Variants of a minibinder against a Nitrososphaera polyketide cyclase/dehydrase

Target sequence: MEELHTTVVIDAPAFVVWNIIADFPKYPEWNPFILKINGELKINSRLEMEIKLANEKIVHDEFVVLDAETEREIAWGGKNGGNLFGVEHRLTIQPLAHNRVTFLQTARFGGDIVSLIARNLHPLLAKQLESMNMALKQRAEQSWKESPSGSNNNSSS

Starting binder, 76 residues: MSRRTRRYERRRRARIIRAADRLLRPLRRSRRMAARGITVDLSEAFAGAGGYLPMLMSRDDLIDTLEEQKAALEAQ

The site on the cyclase/dehydrase combined a largely hydrophobic helical surface, from Ile113 to Leu125, with strands carrying Asp61 and Val87 and loops carrying Phe85 and Asp112. The binder's second helix reached both the strands and the helical surface, its first helix lay against target Asp112, and its third covered target Leu116 and Ile117. All structures and outcomes here were computed, not measured. Each mutant was made from and compared with the best design so far, the incumbent.

The Y52H mutant was predicted to bind much more tightly and became the incumbent. In the binder's second helix, tyrosine had touched target Phe33, Ile51 and Val87 and hydrogen-bonded to His89. In a shifted pose, histidine kept Ile51 and bonded to target Asp61 through both backbone and side chain. The smaller polar ring probably suited this acidic neighbour.

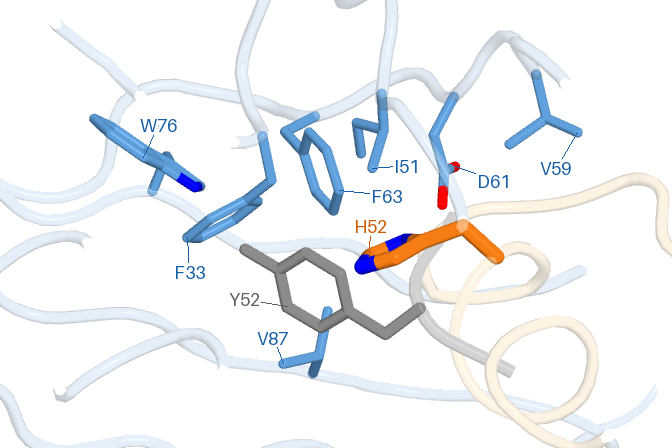
Y52H, with the old side chain gray, the new one orange, and target residues including Phe33, Ile51 and Asp61 blue. Here and below, any dashes link polar atoms that lie close in one sampled model; the discussion ignores those that don't recur across predictions.

L56A, in the second helix, was predicted to be harmless but no better, and was not kept. Leucine had lain against target Leu121, Leu124, Leu125 and Gln128. Alanine kept Leu124, met target Leu53 and made a backbone hydrogen bond to target Asn55, which may have offset the lost packing.

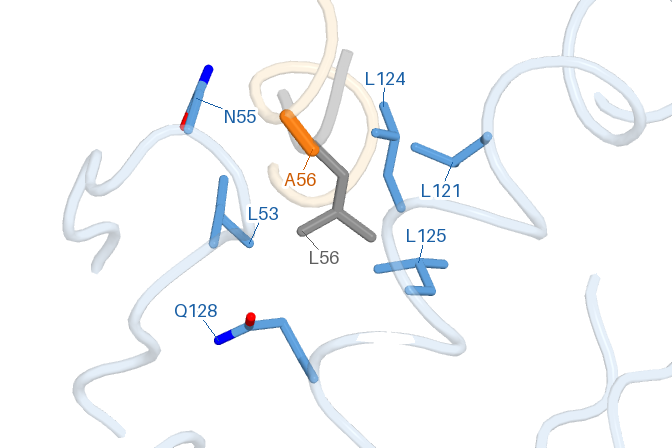
L56A among target Leu53, Asn55, Leu121, Leu124 and Leu125.

Together, I16S, G51S and L73V gave a far poorer predicted binder. Binder Ser16 traded some first-helix packing for hydrogen bonds to target Asp112 and Ser115. Binder Ser51 bonded to target Asp61, but the pose shifted and the adjacent Gly50 lost its own bond there. Binder residue 73 stayed peripheral. No single change could be blamed.

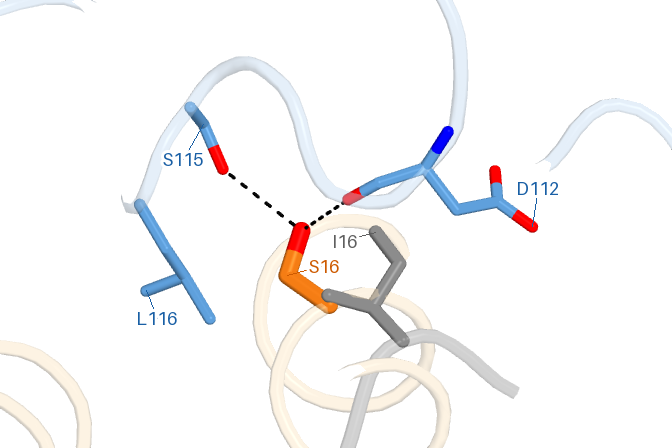
I16S beside target Asp112, Ser115 and Leu116.

Predicted affinity was much lower with R15Y. The first-helix arginine had formed a salt bridge with target Asp112, whereas tyrosine offered a hydrogen bond without the charge. The binder moved, and its residues 50 to 52 lost their backbone bonds to target Asp61, suggesting that the charge pair helped hold the pose.

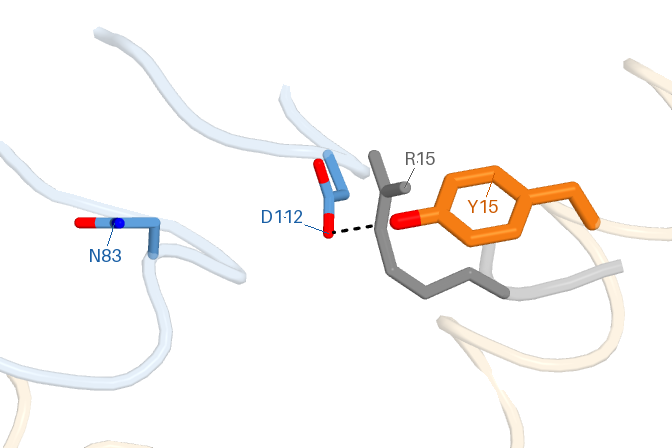
R15Y with target Asn83 and Asp112.

The mutant carrying A49S, M55Q and L66I was predicted to bind more tightly, and all three changes were carried forward. In the binder's loop, Ala49 had only grazed the target, while serine hydrogen-bonded to the backbone of target Glu62. Binder Gln55 kept target Leu53 but lost Val59, and binder Ile66 drew back from target Leu116 and Ile117. The new bond was a plausible cause, though never tested alone.

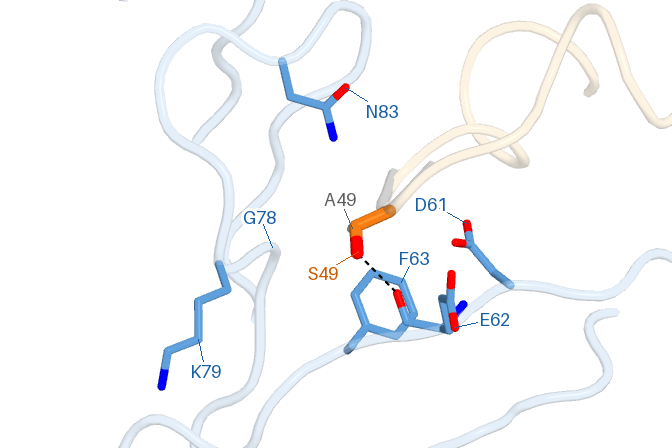
A49S near target Asp61, Glu62 and Phe63.

G50N was expected to hurt. Asparagine preserved the binder loop's backbone bond to target Asp61, added packing against Phe63, Gly86 and Val87, and bonded to the Val87 backbone. These gains did not explain the result. Binder His52 lost target Ile51, so making room for a side chain may have disturbed the neighbouring fit.

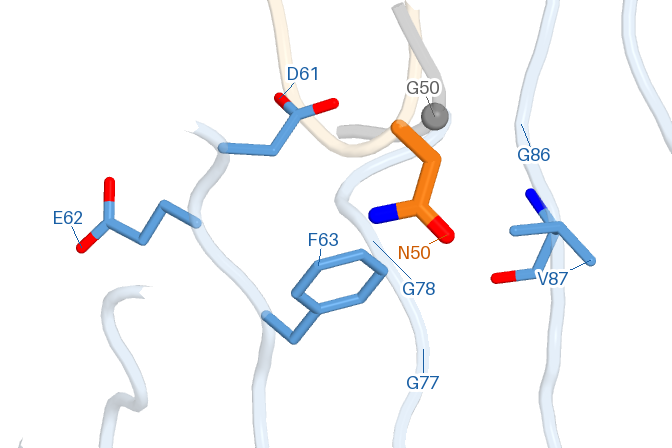
G50N with target Asp61, Phe63, Gly86 and Val87.

T65Q left predicted affinity about the same, and the incumbent stayed. Both side chains reached from the third helix to target Ile117 and Asn120, and glutamine added hydrogen bonds to Asn120 and the Leu116 backbone. Such bonds may merely have replaced bonds to water.

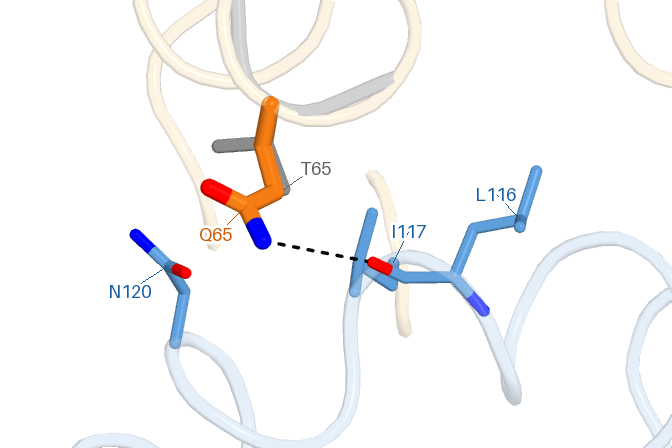
T65Q against target Leu116, Ile117 and Asn120.

Combining R15K, A19K and G50K was predicted to be very harmful. The original residues had supplied the salt bridge to target Asp112, packing against Ile113 and a backbone bond to Asp61, respectively. The mutant could not be placed reliably, so there were no new contacts to interpret.

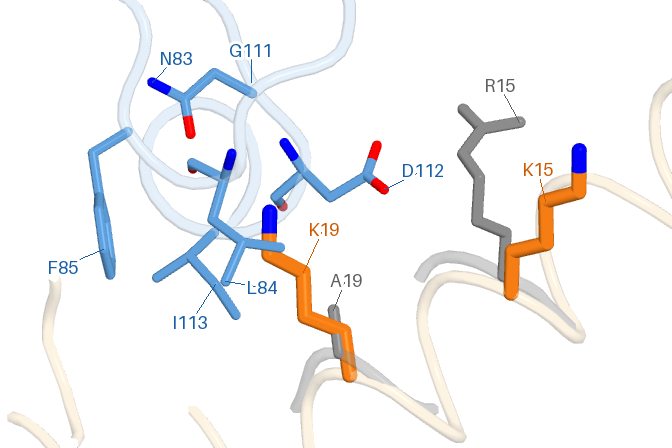
A19K and R15K laid onto the incumbent's pose, near target Leu84, Asp112 and Ile113.

The Q69L mutant was predicted to bind far more weakly. Glutamine in the third helix had rested on target Leu116. Leucine might have seemed a natural partner for that residue, but no dependable binding arrangement emerged, and the contacts did not say why.

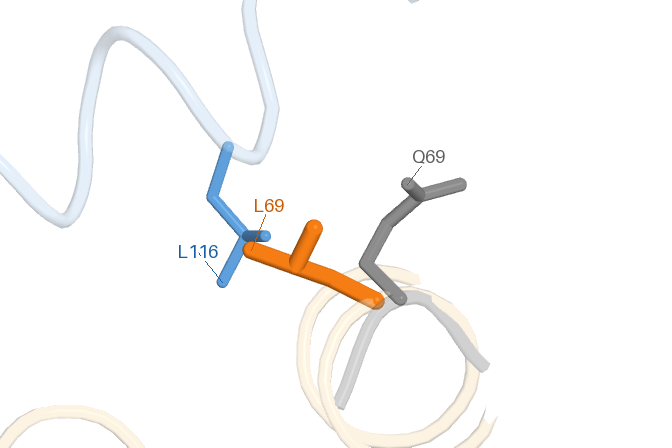
Q69L superimposed on the incumbent's pose beside target Leu116.

With I16V, A47Q and G50D, predicted affinity was far lower. Binder Val16 kept isoleucine's partners, and Gln47 found no stable contact where alanine had brushed target Phe85. Binder Asp50 ended up against target Ile113 as the pose shifted and the loop's bonds to target Asp61 and Glu62 disappeared. Repulsion between acidic side chains was a possible cause.

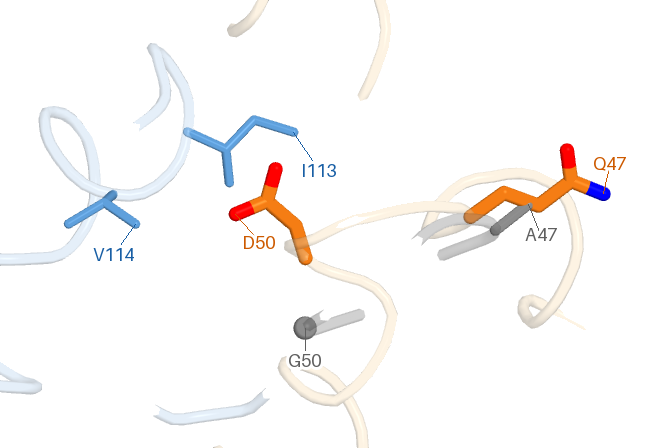
G50D and A47Q, with the old binder laid onto the new pose near target Ile113 and Val114.

Q55V was expected to hurt badly. Glutamine in the second helix had leaned on target Leu53, which valine hardly reached, and the binder's first helix lost some packing against target Asp112 and Ile113. A short, beta-branched residue may have been poor for both reach and helix stability.

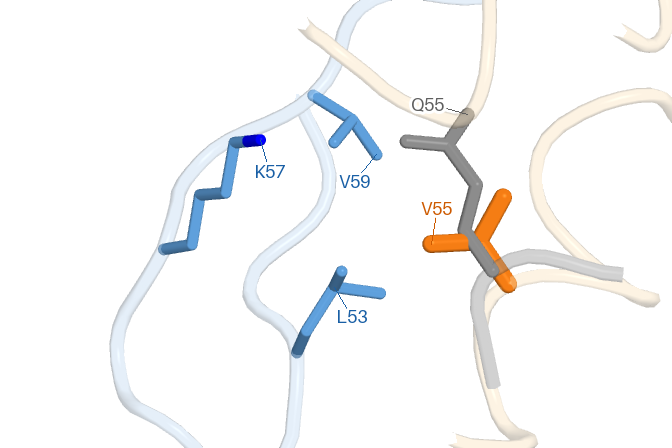
Q55V facing target Leu53, Lys57 and Val59.

L53K, T65S and I66T together made a much poorer predicted binder. Binder Leu53 had nestled among target Val87, Val114, Leu121 and Leu125, while the two third-helix residues lay at or near target Ile117. The mutant had no trustworthy pose. Putting a charge in that hydrophobic patch was the likeliest cost, although it was not isolated.

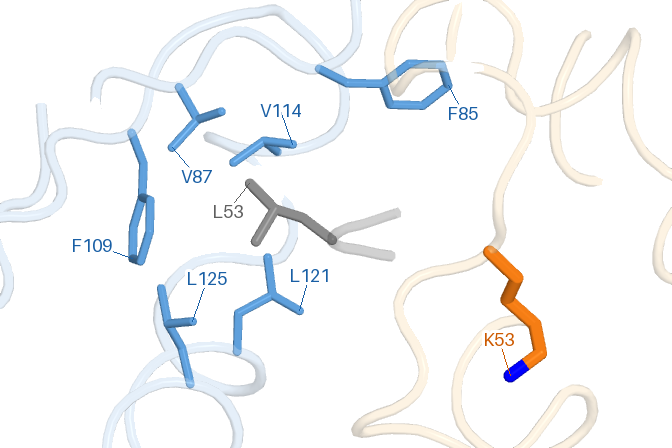
L53K laid onto the incumbent's pose among target Val87, Val114, Leu121 and Leu125.

L73V alone was predicted to be very harmful. The third-helix leucine had only skimmed target Leu116, yet the mutant's placement became uncertain, which the contacts did not explain. Valine's lower helix propensity might have mattered, here and in the earlier triple mutant containing it.

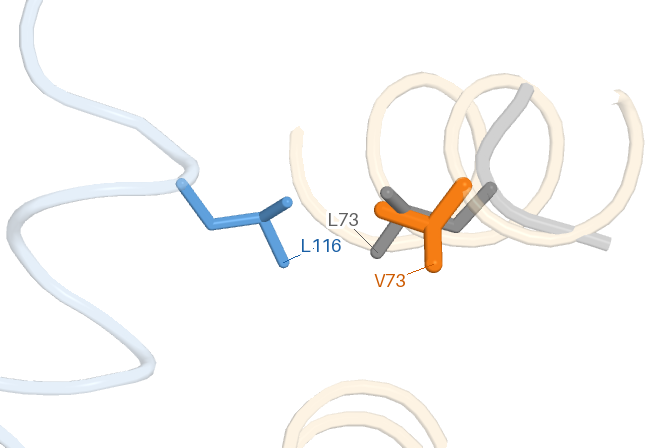
L73V overlaid on the incumbent's pose next to target Leu116.

Predicted affinity was higher with L23F, and this mutant became the incumbent. Leucine in the first helix had touched target Ile113, and phenylalanine kept that contact while also reaching target Phe85. The larger aromatic side chain probably covered this hydrophobic patch better. Elsewhere, binder Gln55 gained target Val59, and binder Ile66 gained target Ile117.

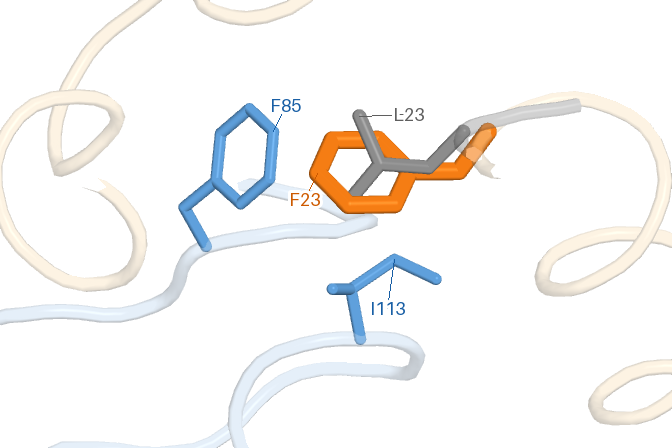
L23F with target Phe85 and Ile113.

The mutant with F46L, M57F and L62Y was predicted to bind much more weakly. Binder residue 46 lost its faint contact with target Phe85. Binder Phe57 kept target Leu121 but exchanged Ile117 and Asn120 for target Leu53, while binder residue 62 stayed on Ile117. The pose was a different one, perhaps because the new rings did not fit the old.

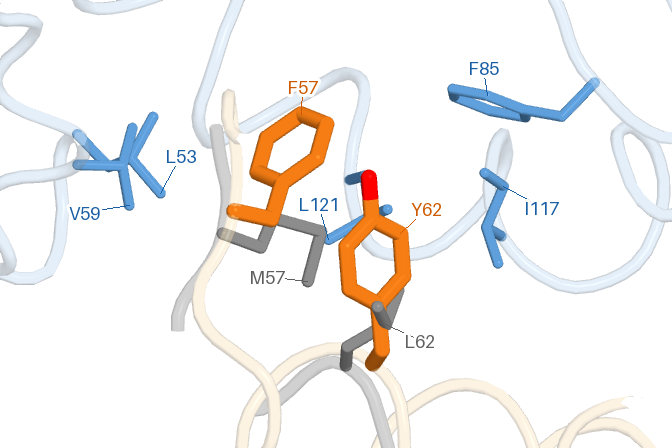
M57F and L62Y, with the old binder laid onto the new pose by target Leu53, Ile117 and Leu121.

G50K, H52L and L73M were together expected to hurt greatly. Binder Lys50 had no lasting partner, and Leu52 touched target Val59, Asp61 and Phe85 without histidine's hydrogen bonds. Binder Met73 stayed at the margin. The pose shifted, and losing the bonds to target Asp61 and Glu62 probably contributed to the decline.

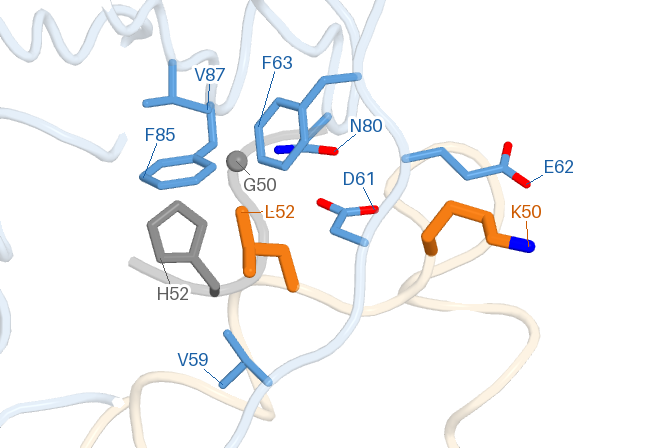
H52L and G50K near target Val59, Asp61, Glu62 and Phe85.

S49R, G50M and Q69V gave much lower predicted affinity. The binder's loop residues gave up their bonds to target Glu62 and Asp61 for glancing contacts around Val114, while binder Val69 kept target Leu116 and added Ile113. Bulky side chains may have dislodged the loop, but the three effects could not be separated.

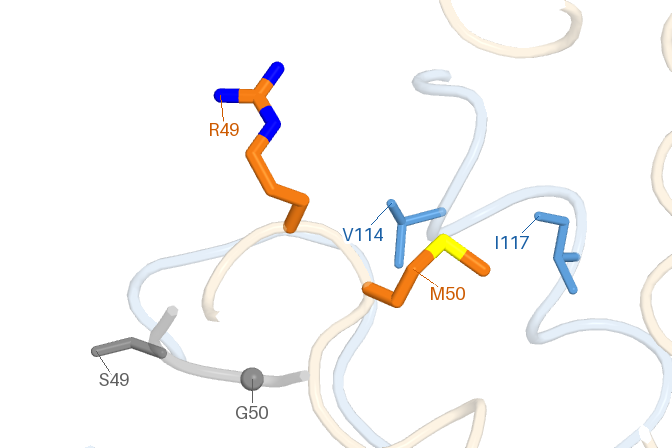
S49R and G50M, with the old binder laid onto the new pose beside target Val114 and Ile117.

The best design carried L23F, A49S, Y52H, M55Q and L66I. It was a far better predicted binder than the start, with a confidently modelled interface.

Final sequence: MSRRTRRYERRRRARIIRAADRFLRPLRRSRRMAARGITVDLSEAFAGSGGHLPQLMSRDDLIDTIEEQKAALEAQ

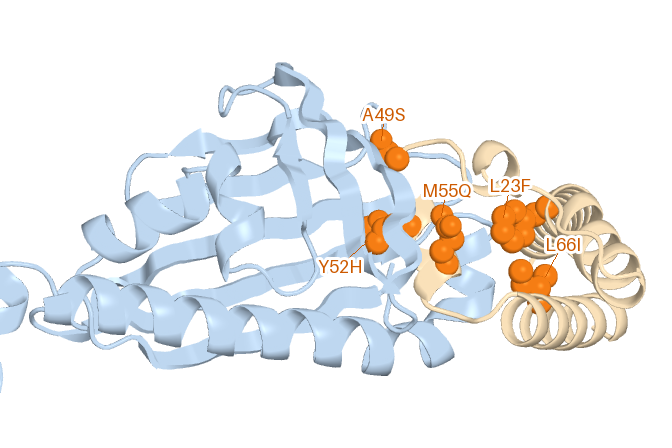
The final complex, with the target pale blue, the binder pale orange and side chains that differ from the start as orange spheres.

Against this target, the predictions favored a compact polar segment along the strand bearing Asp61 and Glu62: binder Ser49, Gly50, Gly51 and especially His52. In the first helix they favored Arg15 opposite target Asp112 and an aromatic Phe23 against target Phe85 and Ile113. Hydrophobic binder Leu53, Leu56, Met57, Leu62 and Ile66 covered the target's helical surface, although position 56 tolerated alanine. Glutamine was preferred to valine at binder position 55 and to leucine at 69, and leucine to valine at 73, while extra hydrogen bonds at 65 brought no gain. The predictions argued against replacing Gly50 or removing the charge at 15 and, less directly, against lysine at 53 or aromatic bulk at 57 and 62.